# Nanobody substitutions against a Proteinivoraceae response regulator

The target is a response regulator transcription factor from Proteinivoraceae, possibly a single domain of it.

Target sequence: MKIKERSLVALSRKENEVVNLLLQGLDDREIAKQLFISDKTVRNHISNILQKICLRNRTQLVLWALQEMGEIEQLS

Starting nanobody, numbered sequentially along the chain: QVQLVESGGGLVQTGDSLRLSCAASGRTFSINAMGWFRQAPGKERELVAAIIISNDRTYYADFAKGRFTISRDNAKNMLYLRMSSLKPEDTAVYYCAAVDFSPRSGIFSGYKYWGQGTQVTVSS

Here is the predicted structure of the unmutated complex.
Amino acid sequence: MKIKERSLVALSRKENEVVNLLLQGLDDREIAKQLFISDKTVRNHISNILQKICLRNRTQLVLWALQEMGEIEQLS
Amino acid sequence: QVQLVESGGGLVQTGDSLRLSCAASGRTFSINAMGWFRQAPGKERELVAAIIISNDRTYYADFAKGRFTISRDNAKNMLYLRMSSLKPEDTAVYYCAAVDFSPRSGIFSGYKYWGQGTQVTVSS
């Protein structure tokens, strides 16, 4: 296994923050509270992310992020 | 550092059930999610299921829905994957993974720790 960064540079800083909070288990209301924005704005960010990377739903987004996150190569 | 050790793999028949276990040790307090991945010969490693540590919310790949269940025992630092209705195409090395990232940084500063893997072979 190799340490690699996914080519996710297309995500904006705000989009990255939203995905990070999703992976911490927060729902839209909790994300909105953390980012000091409305629930609707959070949903718009998620919708834009899904559209940008061609995923259909939040489940796919979470799985995709976990799949694409960097890895630590095991050294022997 | 986080160490992950898988167990429970083996040779089973089509239709059988099998439970994989993963023991986590080390600095586990910063782990945000855990999951199971699998890799069949000649294929890329693929996510099977994941669980978010803060609330136990689970996510499954389409092929796993209805057949596989991810769960964990926080007191024992164990992650499980119960697999039922196994098929020959489920044959793979199964890896436990743990996700660690800084709350201050985005997900792209995070990384996954891997176990050594456990072989599951499903014969017809």

All structures and binding effects here are model predictions, not experimental results.

## 1. p.Tyr59Arg and p.Phe108Ser

This mutant is a far poorer predicted binder than the starting nanobody, which remains the working design. Tyr59 in CDR2 lies against target Thr59, Val62 and Leu63, while Phe108 in CDR3 touches target Leu8. Both aromatic rings give way to polar side chains, plausibly sacrificing hydrophobic packing, but the mutant cannot be placed reliably and either substitution could be responsible.

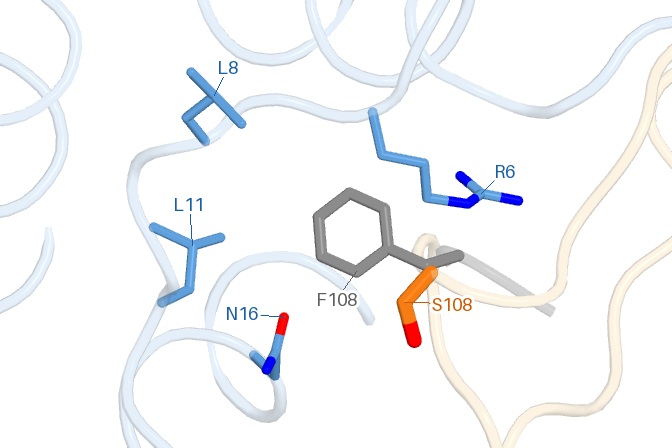
The p.Phe108Ser site near target Leu8 and Leu11, with the old side chain gray, the new one orange and target residues blue. Dashes in these pictures mark polar contacts in a single prediction; the text goes by what most predictions agree on, which may be fewer bonds.

## 2. p.Asn55Lys and p.Tyr59Trp

Predicted affinity decreases sharply, and the pair is dropped. In CDR2, Asn55 hydrogen-bonds to the backbone of target Gly25, a bond the longer lysine may not reproduce. Tryptophan keeps position 59 aromatic but needs more room. With no dependable bound structure, both explanations remain guesses.

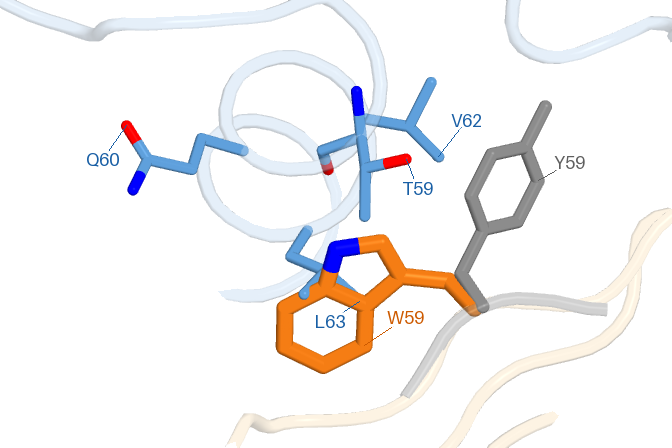
The p.Tyr59Trp substitution laid onto the earlier pose, beside target Thr59, Val62 and Leu63.

## 3. p.Tyr111Phe

The mutant is far inferior by the score and is set aside. Tyr111 in CDR3 rests on target Ile72, and phenylalanine removes only its hydroxyl. The model finds no convincing binding arrangement, and the old contact does not explain so large a loss.

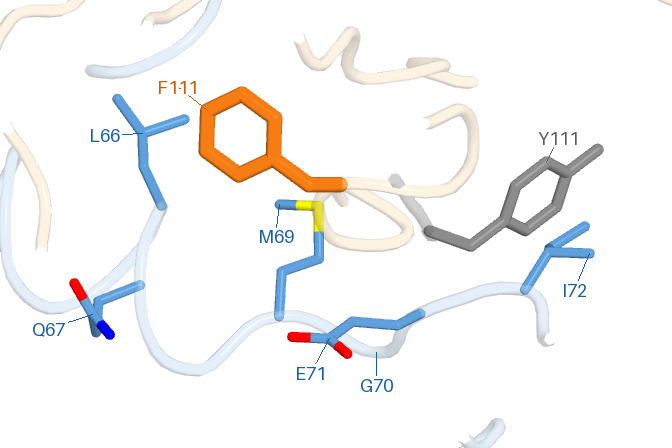
The p.Tyr111Phe substitution laid onto the earlier pose, near target Met69 and Ile72.

## 4. p.Ile107Val

Predicted affinity is essentially unchanged, so the working design stays as it is. Ile107 in CDR3 contacts target Val19, Leu23 and Met69, whereas the shorter valine sits against target Asn16. Those particular hydrophobic contacts therefore seem dispensable.

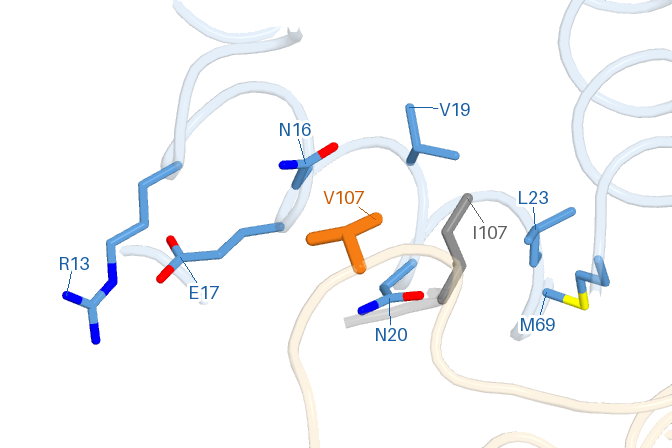
The p.Ile107Val site with target Asn16, Val19, Leu23 and Met69.

## 5. p.Ile52Val

This substitution is predicted to weaken binding and is not kept. Ile52 in CDR2 leans on target Leu23, but valine only grazes Leu23, Gln24 and Gly25 of the target. Isoleucine's extra carbon probably helps it reach this surface.

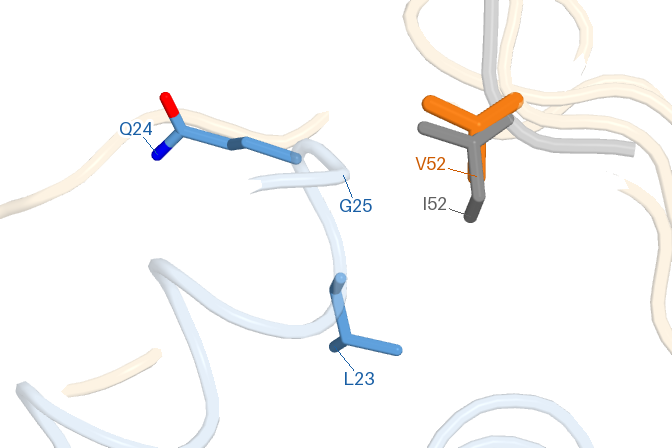
The p.Ile52Val site facing target Leu23, Gln24 and Gly25.

## 6. p.Ile107Ser and p.Lys112Ser

The double mutant is a much poorer predicted binder and is discarded. Besides shrinking Ile107, it removes a CDR3 lysine whose side chain hydrogen-bonds to the backbone of target Leu66, Gln67 and Met69 and lies against target Glu71. Lysine suits the exposed carbonyls at a helix end, which serine is probably too short to reach. The complex is uncertain, however, and neither substitution is tested alone.

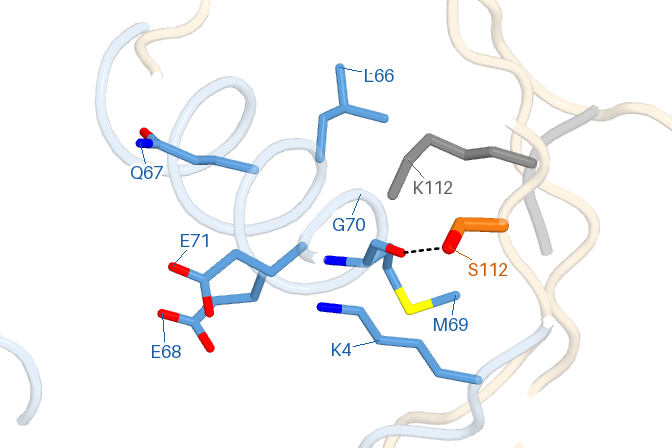
The p.Lys112Ser site beside target Leu66, Gln67, Met69 and Glu71.

## 7. p.Phe101Leu and p.Gly106Thr

Together these CDR3 substitutions are predicted to strengthen binding, and the mutant becomes the working design. Leu101 keeps phenylalanine's contacts with target Leu23, Gln24 and Met69, giving up the one with target Asn20. Gly106 only brushes target Asn16, and Thr106 makes no consistent contact here.

The contacts do not explain the gain. Leucine may fit more comfortably, or threonine may restrain the loop, since it allows fewer backbone conformations than glycine.

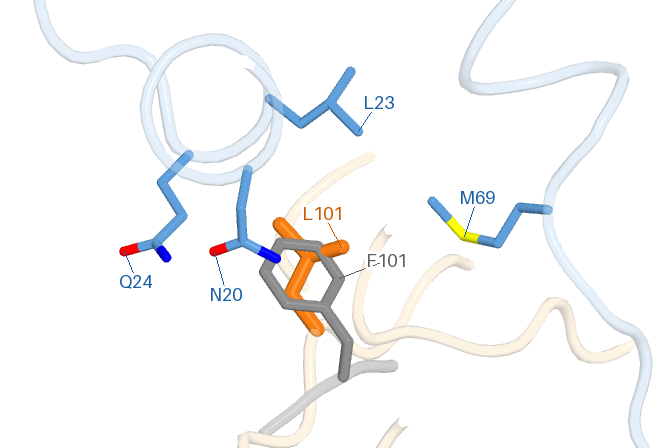
The p.Phe101Leu site among target Asn20, Leu23, Gln24 and Met69.

## 8. p.Ala50Lys

Predicted affinity decreases steeply, so alanine stays. Ala50 in CDR2 sits just within reach of target Leu66. The mutant has no trustworthy pose, but a long, charged side chain is probably hard to accommodate next to that leucine.

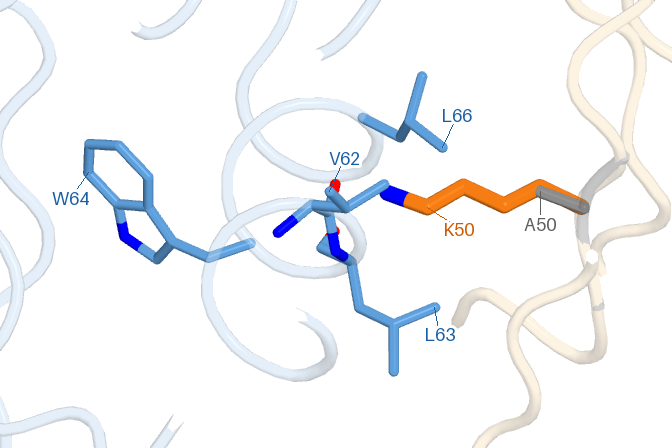
The p.Ala50Lys substitution laid onto the earlier pose, near target Val62, Leu63 and Leu66.

## 9. p.Tyr59Asp

By the score, this mutant is far inferior to the working design and is not adopted. Aspartate is short and costly to strip of water, making it an unlikely substitute for a ring covering target Thr59, Val62 and Leu63. No reliable complex emerges, but this single substitution does show that position 59 is sensitive by itself.

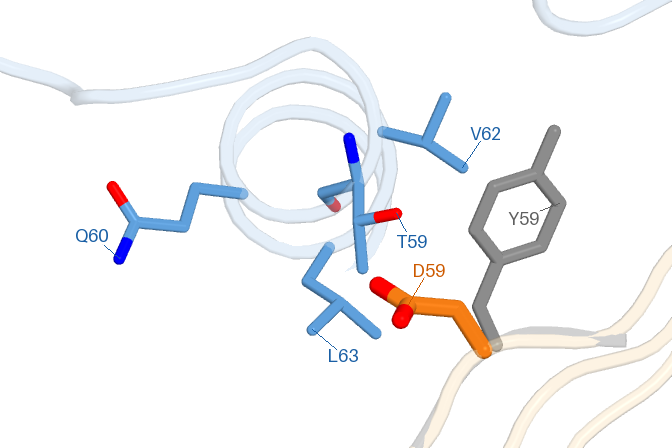
The p.Tyr59Asp substitution laid onto the earlier pose, opposite target Thr59, Val62 and Leu63.

## 10. p.Leu101Lys

The substitution is predicted to weaken binding greatly, and leucine is retained. Leu101 contacts target Leu23, Gln24 and Met69, while lysine holds no steady contact at all. Binder Phe108 also loses the packing it has on target Trp64 in the working design. This largely nonpolar site seems to accept leucine or phenylalanine much more readily than a positive charge.

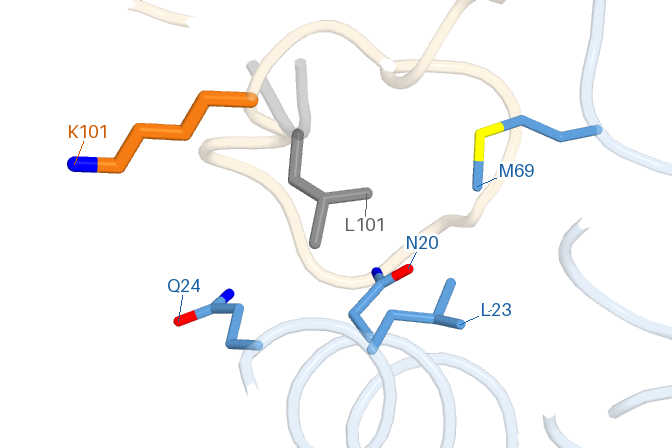
The p.Leu101Lys site with target Leu23, Gln24 and Met69.

## 11. p.Tyr59Lys and p.Gly110Ser

This pair gives a far poorer predicted binder and is dropped. Again a charge replaces the ring over target Val62 and Leu63. Gly110 in CDR3 skims target Met69 and Gly70, where even a small side chain might disturb the loop. The binding mode is unresolved, and the two effects cannot be separated.

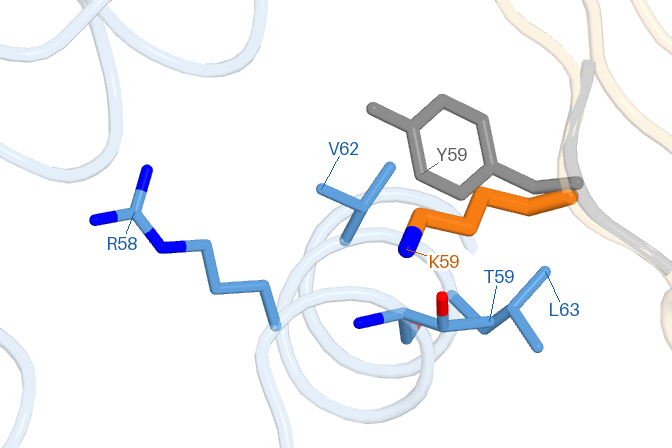
The p.Tyr59Lys substitution laid onto the earlier pose, near target Arg58, Thr59, Val62 and Leu63.

## 12. p.Ala50Tyr and p.Ile52Phe

Predicted affinity decreases markedly, leaving the working design unchanged. Locally the rings add contact: Tyr50 presses on target Leu66, and Phe52 on target Leu23, Gln24 and Gly25, which the smaller residues only skim in the working design.

The nanobody shifts, though. Its Ile107 gains packing on target Val19 and Trp64, but framework Phe37 leaves target Gln67, and Lys112 loses its hydrogen bonds to the backbone of target Gln67 and Met69. The added CDR2 bulk may fill local space at the expense of the wider interface.

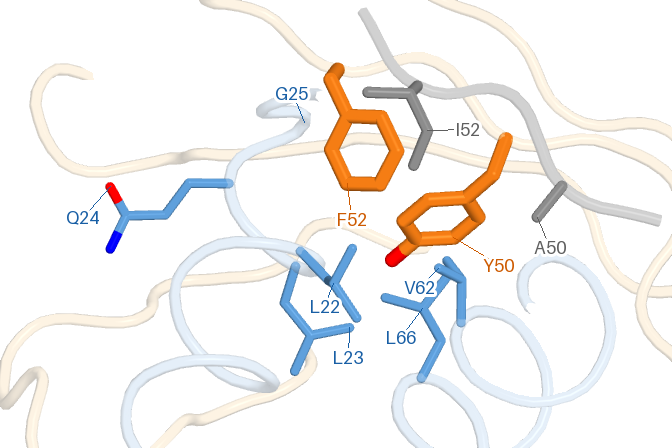
The p.Ala50Tyr and p.Ile52Phe sites with target Leu23, Gln24, Gly25 and Leu66.

## 13. p.Tyr111Phe

This time the substitution is predicted to strengthen binding, and it joins the working design. Where tyrosine rests on target Ile72, phenylalanine settles against target Leu66 and Met69, with a backbone-to-backbone hydrogen bond to Met69. A ring without a hydroxyl plausibly suits those nonpolar neighbors.

The pose moves too. Binder Phe37 trades target Gln67 for Gly70, and framework Glu44 forms a salt bridge with target Lys4. Binder Leu47 leaves target Leu63, and Leu101 leaves target Met69. Mutant 3 carries the same substitution without Leu101 and Thr106, so its predicted effect appears to depend on the rest of CDR3.

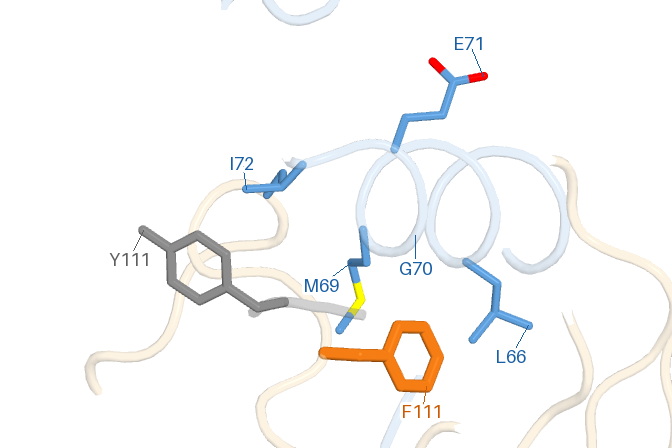
The p.Tyr111Phe site with target Leu66, Met69 and Ile72.

## 14. p.Ile107Tyr and p.Phe108Ile

The mutant is superior by the score, and both substitutions are carried forward. In the preceding working design, Ile107 contacts target Trp64 and Met69 and its backbone bonds to target Asn16, while Phe108 hardly reaches target Glu68 and Ile72. Now the roles switch: Tyr107 only brushes Asn16, and Ile108 nestles against target Val19 and Trp64.

The backbones of binder Ser102 and Pro103 gain hydrogen bonds to target Gln24. In exchange, framework Arg45 and Leu47 lose backbone bonds to target Gln67, Thr106 loses packing on target Asn16, and binder Arg104 comes near the like charge of target Lys14. A better-seated CDR3 may outweigh these costs, though neither substitution can be credited alone.

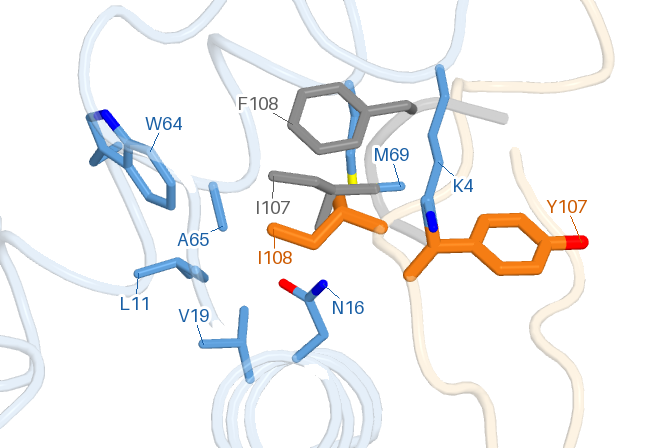
The p.Ile107Tyr and p.Phe108Ile sites near target Asn16, Val19 and Trp64, with the old binder laid onto the new pose.

## 15. p.Ile52Trp and p.Gly110Thr

These substitutions are predicted to weaken binding severely and are not kept. Ile52 lies against target Leu23, and Gly110 passes lightly over target Met69, Ile72 and Gln74. Both replacements are larger, so crowding is plausible at either site, but the model offers no credible complex in which to check.

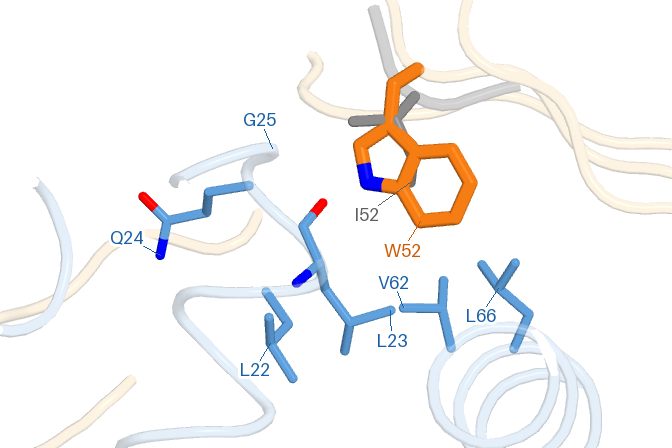
The p.Ile52Trp substitution laid onto the earlier pose, beside target Leu23, Gln24 and Gly25.

## 16. p.Val99His and p.Thr106His

This CDR3 mutant is a poorer predicted binder, so the working design stands. His99 keeps valine's contact with target Met69. Thr106 by now lies against target Arg13 and Glu17, with a backbone bond to target Asn16, and histidine preserves all but the Glu17 contact.

Elsewhere, binder Leu101 leaves target Leu23, and Ser102 loses its backbone bonds to target Asn20 and Gln24. Binder Asn32 gains a bond to the backbone of target Leu23, and Arg45 and Leu47 regain theirs to target Gln67. The bulkier histidines may unsettle CDR3 more than those gains repay.

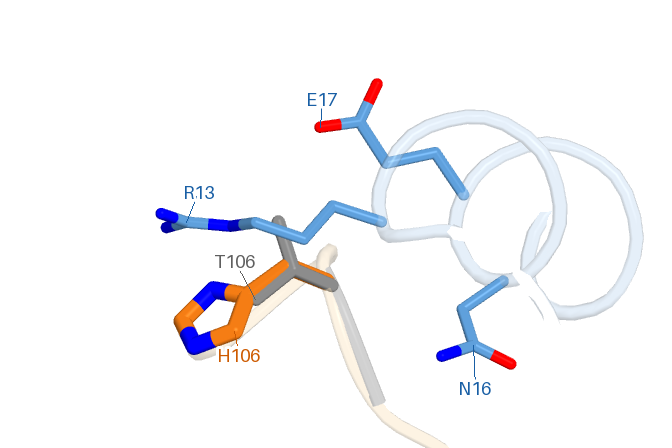
The p.Thr106His site with target Arg13, Asn16 and Glu17.

## The resulting design

Mutant 14 is the best overall, a far better predicted binder than the starting nanobody, with a confidently modelled interface. It carries p.Phe101Leu, p.Gly106Thr, p.Ile107Tyr, p.Phe108Ile and p.Tyr111Phe, all in CDR3.

Final sequence: QVQLVESGGGLVQTGDSLRLSCAASGRTFSINAMGWFRQAPGKERELVAAIIISNDRTYYADFAKGRFTISRDNAKNMLYLRMSSLKPEDTAVYYCAAVDLSPRSTYISGFKYWGQGTQVTVSS

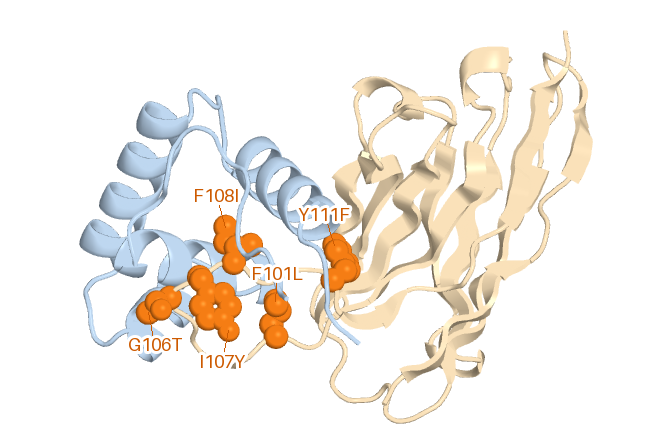
The whole final complex, with the target pale blue, the binder pale orange and side chains that differ from the start as orange spheres.

## What this target wants

The predictions favor moderately sized hydrophobic side chains against the target's helices. In CDR3, that means Leu101 on target Leu23 and Gln24, Ile108 on target Val19 and Trp64, Val99 on target Met69, and Phe111 on target Leu66 and Met69. Phe111 is favored only with Leu101 and Thr106 already present, while position 107 contributes little direct contact.

In CDR2, the predictions favor a small Ala50 by target Leu66, Ile52 on target Leu23, and Tyr59 over target Thr59, Val62 and Leu66. Framework Phe37, Leu47 and Trp114 extend the packing along target Leu66, Gln67 and Gly70.

Polar contacts surround this core. Binder Ser54 and Asn55 bond to the backbone of target Gln24 and Gly25, and the CDR3 backbone bonds to target Asn16, Glu17, Asn20 and Gln24. Binder Arg104 pairs with target Glu17, and Glu44 with target Arg6, although each also sits near a like charge.

The predictions disfavor lysine at binder positions 50 and 101, aspartate at 59, and shortening Ile52. Other replacements of Tyr59, large rings at 50 or 52, side chains at Gly110 and the loss of Lys112 also look risky, but that evidence comes only from paired substitutions.